# Reading a nanobody interface, substitution by substitution

The target is an ImmA/IrrE family metallo-endopeptidase, or possibly one domain of it: MAKDWVLKEANKLIDKYKFSTPYELIEELGINLQWFDLGTNIMGYNTENNRIPTIVLNTRMDDRAATSVAYHELGHYKCHKGINTNFFTRNSLKHMQMGYESEANLFMFKLLFKDKLNITDSNKYKMLDYYSLPHWMAVYFDKI

The starting binder is a nanobody: EVQLVESGGGLVQAGGSLRLSCVASGITIKNHLMAWYRQPPGNERDWVATIIGGFTFYADSVKGRFTVSRDNAKNTLYLQMNSLEPEDTATYYCWDLHSQIWGQGTLVTVSS

A model of the two together, with the target as the first chain:
Amino acid sequence: MAKDWVLKEANKLIDKYKFSTPYELIEELGINLQWFDLGTNIMGYNTENNRIPTIVLNTRMDDRAATSVAYHELGHYKCHKGINTNFFTRNSLKHMQMGYESEANLFMFKLLFKDKLNITDSNKYKMLDYYSLPHWMAVYFDKI
Amino acid sequence: EVQLVESGGGLVQAGGSLRLSCVASGITIKNHLMAWYRQPPGNERDWVATIIGGFTFYADSVKGRFTVSRDNAKNTLYLQMNSLEPEDTATYYCWDLHSQIWGQGTLVTVSS
Repeated sequence: MAKDWVLKEANKLIDKYKFSTPYELIEELGINLQWFDLGTNIMGYNTENNRIPTIVLNTRMDDRAATSVAYHELGHYKCHKGINTNFFTRNSLKHMQMGYESEANLFMFKLLFKDKLNITDSNKYKMLDYYSLPHWMAVYFDKI
Repeated sequence: EVQLVESGGGLVQAGGSLRLSCVASGITIKNHLMAWYRQPPGNERDWVATIIGGFTFYADSVKGRFTVSRDNAKNTLYLQMNSLEPEDTATYYCWDLHSQIWGQGTLVTVSS
């Protein structure tokens, strides 16, 4: 699959760093983390301010949703450097994504579920519900 | 020095229209995530509209009535406000995510 390089990038982080939250990883990578009320549609944004990589997370999210979005934005940081498609919206949750968004979602899944050994057809939707992720994203469990 | 300067506020009758301007200096706002917020009297600042690239997003309370746009040649962000209601009374602020800079605000008062 053309997405094997995304999984390799995620695995490099898993192998190199000890983390249980995206925020620990963000700190280790030297990424500036900011929180701001971005309105109802934009959940996360990835940018660079004065050559310092910056992730902005929407204060309207609960902790579990923010965890997912932070890993998604880390995917853009690691996999899509120099590309101006660096925001995650509520529309991204409603519809199957392709291209760069699909790669960031795969990256997110690899990190989000790195320690889960027994994801099955009987529990995968409960796992998605826990992180406020839509059920169409269950396809990513087959790819990690 | 980076500045955002809002203008175009004033007193208007309900049902009327206003266009707010936000002129940026010291930065180029092309391709920036920019937004309008408003602060009703005695209340917290609240999100109104966002523009990034070819995408625009609106709070439910203003959707269909307000339009955010950008003129790159003038380095200016606009908010066209139509069908104004007394509940739209607020100080309106322009914000640039990339520079983290706010404007000073412009007061809009909608009379019934």

Every structure and binding change here is a computational prediction, not an observation. Numbering runs sequentially along each chain, without an antibody scheme.

The binder's Tyr37, Trp95 and Trp102 rest against target Phe36, and its Trp47 lies on Gly39 and Thr40. Its CDR loops reach target Ile42, Tyr45 and Phe87, while CDR3 also hydrogen-bonds to Gln34, Tyr45 and Thr47. Each trial modifies the template, meaning the best design so far. Substitutions are always in the binder.

## Trial 1

In CDR2, Ile52 touches target Tyr45 and Phe87, and Phe57 touches Asn41 and Ile42. What follows from changing isoleucine 52 to tyrosine and phenylalanine 57 to glutamine?

Prediction: Computed binding goes down sharply, and no reliable pose emerges. Crowding at 52 or the lost ring at 57 could be responsible.

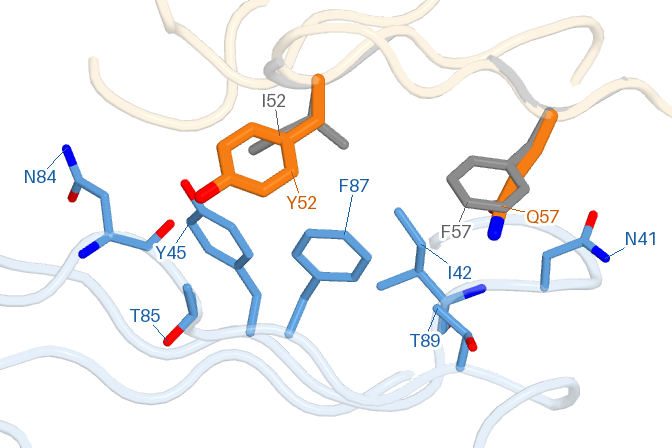
Isoleucine 52 to tyrosine and phenylalanine 57 to glutamine near target Asn41, Ile42, Tyr45 and Phe87, with old side chains gray, new ones orange and target residues blue. Each close-up shows one of several predicted models, with close polar atoms joined by dashes; the description keeps to bonds found in a majority of the models.

## Trial 2

Leu33 in CDR1 contacts target Ile42 and Tyr45; Trp95 in CDR3 contacts Phe36 and Leu38. What about leucine 33 to isoleucine with tryptophan 95 to serine?

Prediction: The calculation disfavors the pair. Ile33 touches Ile42 and Phe87, while Ser95 makes no lasting contact. Binder residues 97 and 98 gain backbone hydrogen bonds, which may not offset losing the aromatic ring, though neither substitution is isolated.

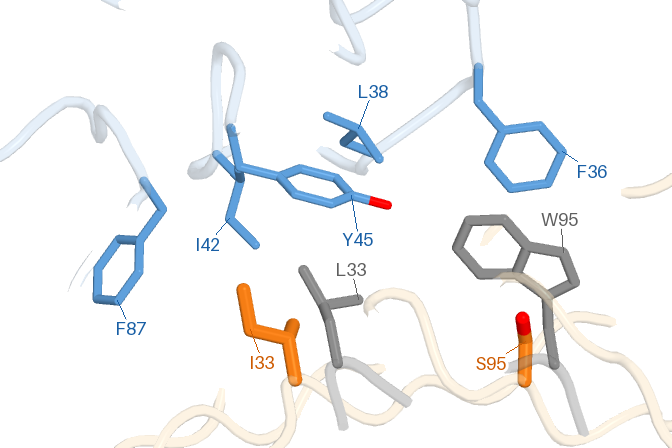
Leucine 33 to isoleucine and tryptophan 95 to serine, with target Phe36, Leu38, Ile42 and Phe87.

## Trial 3

Leu97 in CDR3 sits against target Tyr45 and Val56. How does leucine 97 to asparagine fare?

Prediction: The variant is far less likely to bind, by the model, and cannot be placed with confidence. The side chains are similar in size, so a polar amide probably suits this hydrophobic patch poorly.

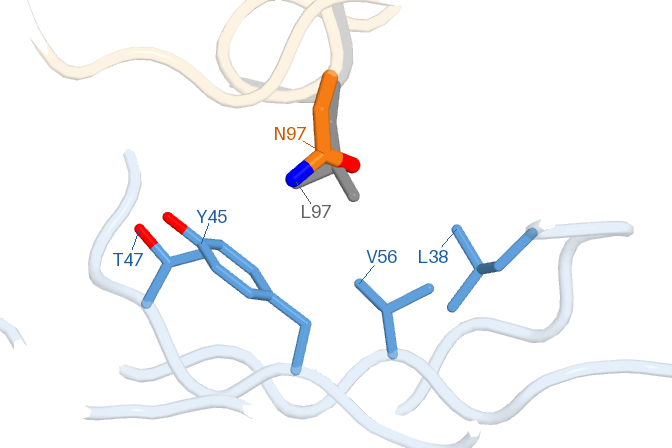
Leucine 97 to asparagine beside target Tyr45 and Val56.

## Trial 4

Phe57 lies on target Asn41 and Ile42, and Leu97 on Tyr45 and Val56. What happens with phenylalanine 57 to lysine and leucine 97 to aspartate?

Prediction: The predicted effect is strongly negative, with no dependable pose. Burying either charge could cost favorable interactions with water.

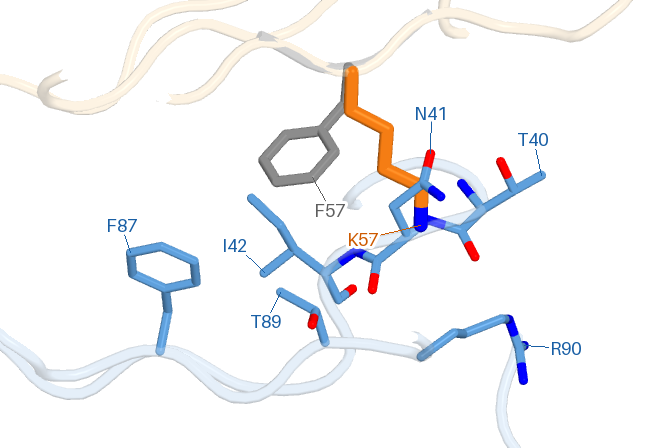
Phenylalanine 57 to lysine near target Asn41, Ile42 and Phe87.

## Trial 5

Leu33 and Leu97 both touch target Tyr45. What comes of leucine 33 to glycine together with leucine 97 to tyrosine?

Prediction: Computed binding falls steeply, leaving the pose uncertain. Glycine may leave a gap, or tyrosine may be too bulky for leucine's place.

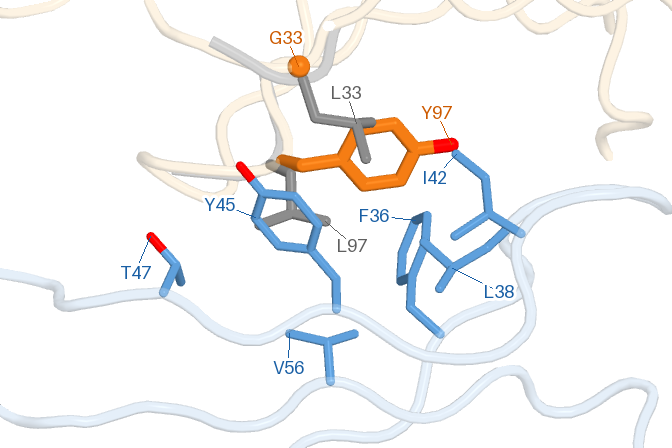
Leucine 33 to glycine and leucine 97 to tyrosine around target Ile42, Tyr45 and Val56.

## Trial 6

Leu33 still meets target Ile42 and Tyr45. What does leucine 33 to tyrosine do alone?

Prediction: Computed binding is about unchanged, so the starting design remains the template. Tyr33 keeps both neighbors and also reaches Leu38. There seems to be room for a ring, but no evident reward.

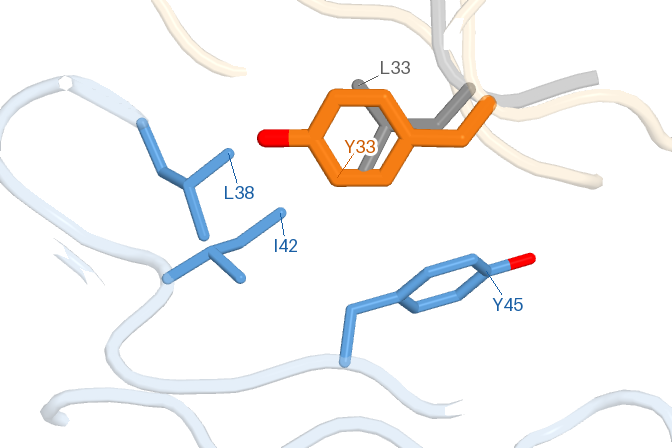
Leucine 33 to tyrosine with target Leu38, Ile42 and Tyr45.

## Trial 7

Phe57 covers target Asn41 and Ile42, while His98 in CDR3 leans on Tyr45 and hydrogen-bonds to it and Thr47. What about phenylalanine 57 to glutamine with histidine 98 to serine?

Prediction: The calculation heavily disfavors this variant and settles on no trustworthy pose. Gln57 recurs from trial 1, making it a suspect, but serine may also be too short to replace histidine.

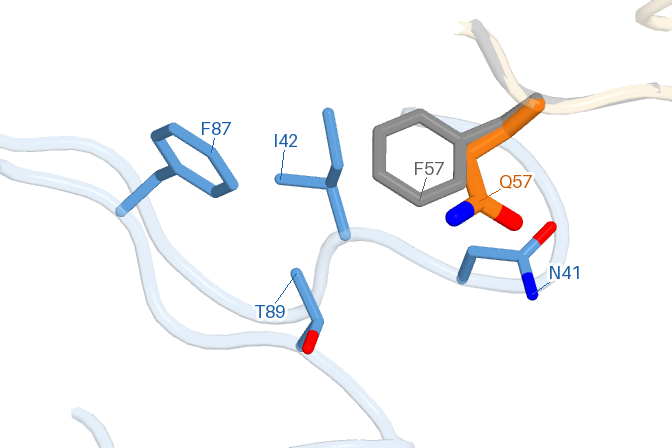
Phenylalanine 57 to glutamine beside target Asn41 and Ile42.

## Trial 8

What if the only substitution is phenylalanine 57 to threonine, at that same contact with target Asn41 and Ile42?

Prediction: By the model, the variant is much less likely to bind, and its placement is unreliable. Changing this position is enough by itself, suggesting that the ring's broad surface matters.

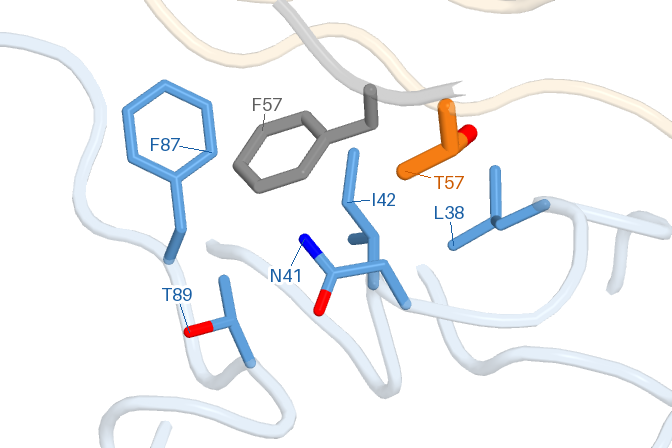
Phenylalanine 57 to threonine near target Asn41, Ile42 and Phe87.

## Trial 9

In CDR2, Gly54 has no stable target contact, and Phe55 touches target Phe87. How do glycine 54 to glutamate and phenylalanine 55 to glutamine fare?

Prediction: Computed binding goes up, and this becomes the template. Neither new side chain steadily touches the target. Instead, binder Leu33 and Leu97 now meet Phe87, and Leu97's backbone hydrogen-bonds to Tyr45, which Leu33 and Ile52 leave. Binder Asp46 also loses its like-charge encounter with target Asp37. This resettling may help, although trial 2 shares parts of it, and neither substitution can be credited alone.

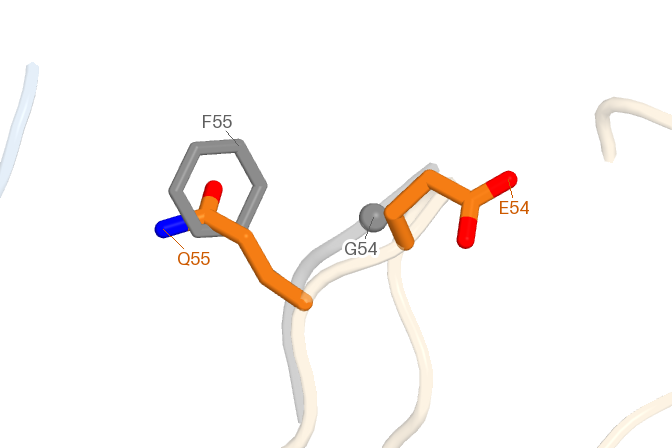
Glycine 54 to glutamate and phenylalanine 55 to glutamine, with no target residue near enough to draw.

## Trial 10

Leu33 now lies against target Ile42 and Phe87. What is the effect of leucine 33 to arginine?

Prediction: It is strongly negative in the calculation. The binder adopts a different pose, with Arg33 touching Trp35, hydrogen-bonding to the Met61 backbone and forming a salt bridge with Asp63. The original nonpolar site probably accommodates the charge poorly.

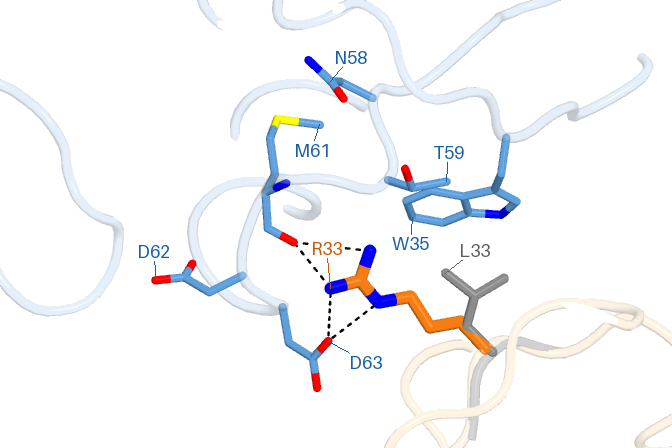
Leucine 33 to arginine with target Trp35, Met61 and Asp63.

## Trial 11

Trp95 rests on target Phe36 and Leu38. What about tryptophan 95 to tyrosine?

Prediction: Computed binding holds roughly level, and the template stays. Tyr95 only grazes Phe36 and Tyr45, while binder Gln100 gains a hydrogen bond to Tyr45, perhaps compensating for the looser packing.

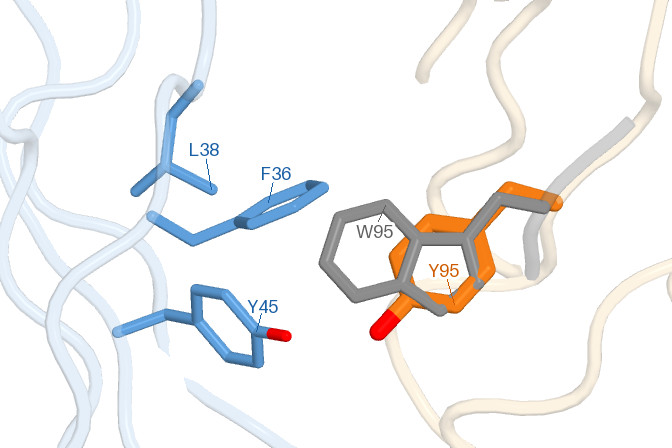
Tryptophan 95 to tyrosine among target Phe36, Leu38 and Tyr45.

## Trial 12

With Leu33 still touching target Ile42 and Phe87, what does leucine 33 to proline do?

Prediction: The calculation favors it, and Pro33 joins the template. Proline keeps Phe87 but gives up Ile42, and binder Gln55 now hydrogen-bonds to target Asn91. Proline restricts the backbone and may steady the loop, though the contacts cannot establish that.

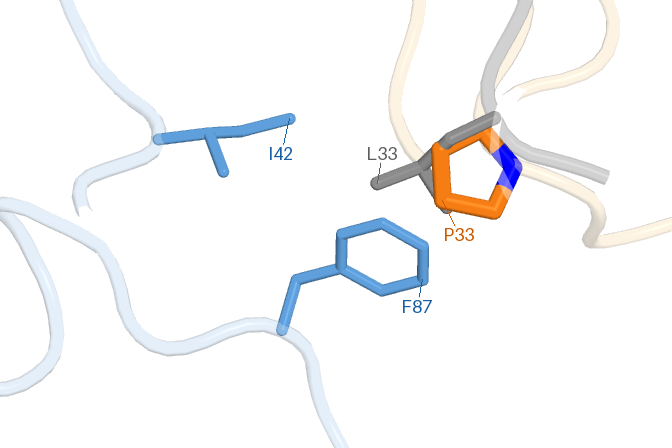
Leucine 33 to proline beside target Ile42 and Phe87.

## Trial 13

In this template, His98 holds target Thr47 through a backbone hydrogen bond. How does histidine 98 to glutamine fare?

Prediction: The variant is more likely to bind, by the model, and is carried forward. Gln98 keeps that bond, adds a side-chain hydrogen bond to Thr47 and lies against Phe87. Its flexible, amide-tipped side chain plausibly serves both polar and aromatic neighbors.

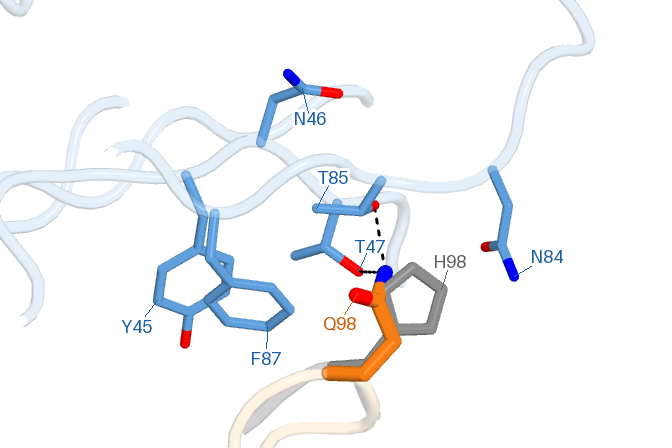
Histidine 98 to glutamine near target Thr47 and Phe87.

## Trial 14

Pro33 contacts target Phe87, and Ser99 in CDR3 just brushes Asn49. What follows from proline 33 to lysine with serine 99 to tyrosine?

Prediction: Computed binding drops greatly, and no convincing pose is found. Lysine echoes the positive charge of trial 10, but tyrosine's bulk could also contribute.

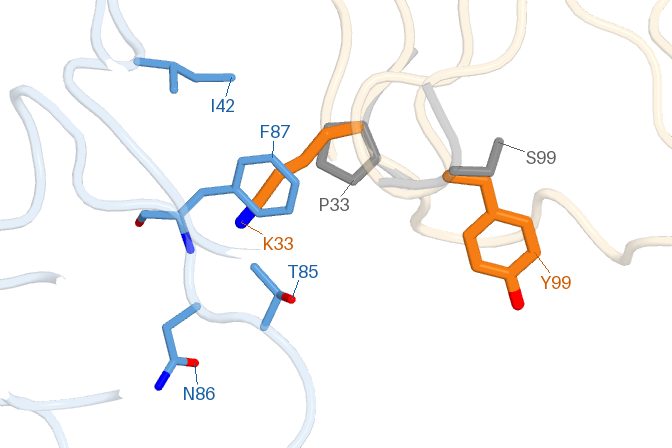
Proline 33 to lysine and serine 99 to tyrosine, with target Ile42, Asn86 and Phe87.

## Trial 15

Phe57 touches target Asn41, while Gln98 engages Thr47 and Phe87. What about phenylalanine 57 to tyrosine and glutamine 98 to arginine?

Prediction: The predicted effect is roughly neutral, so the template is kept. Tyr57 stays on Asn41 and hydrogen-bonds to it and Asn91. Arg98 retains Phe87 and the backbone bond to Thr47, touches Asn84, and trades the side-chain bond to Thr47 for bonds to the Asn46 and Thr85 backbones. The added contacts do not explain the level result.

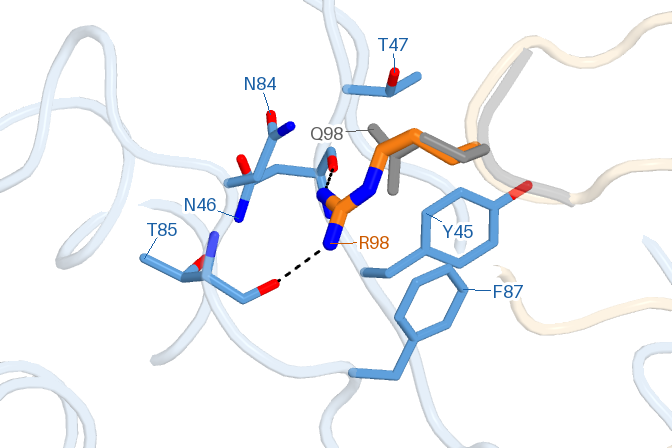
Glutamine 98 to arginine among target Asn46, Thr47, Asn84, Thr85 and Phe87.

## What this target wants

The best design comes from trial 13 and carries Pro33, Glu54, Gln55 and Gln98: EVQLVESGGGLVQAGGSLRLSCVASGITIKNHPMAWYRQPPGNERDWVATIIGEQTFYADSVKGRFTVSRDNAKNTLYLQMNSLEPEDTATYYCWDLQSQIWGQGTLVTVSS

It is predicted to be far more likely to bind than the starting design, with a confidently modelled interface.

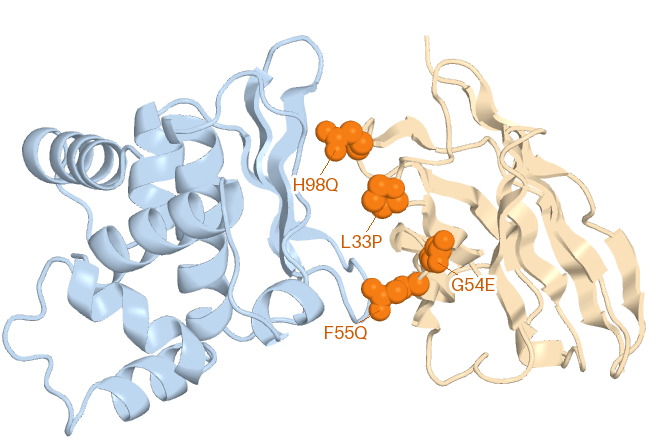
The final complex, with the target pale blue, the binder pale orange and substituted side chains as orange spheres.

The predictions favor nonpolar packing on target Tyr45 and Phe87, supplied by binder Leu97 and, at Phe87, Pro33. They favor an aromatic ring at binder 57, against target Asn41, and tolerate tyrosine for tryptophan at 95. Binder Tyr37 and Trp102 on target Phe36, and Trp47 on Gly39 and Thr40, also carry the interface, but are untested.

Around that core, the calculation favors glutamine at binder 98, bonded to target Thr47, and the pair Glu54 and Gln55, the latter reaching Asn91. It argues against positive charge at binder 33, a small polar residue at 57 and a polar replacement for Leu97. Extra hydrogen bonds or salt bridges do not by themselves ensure better predicted binding.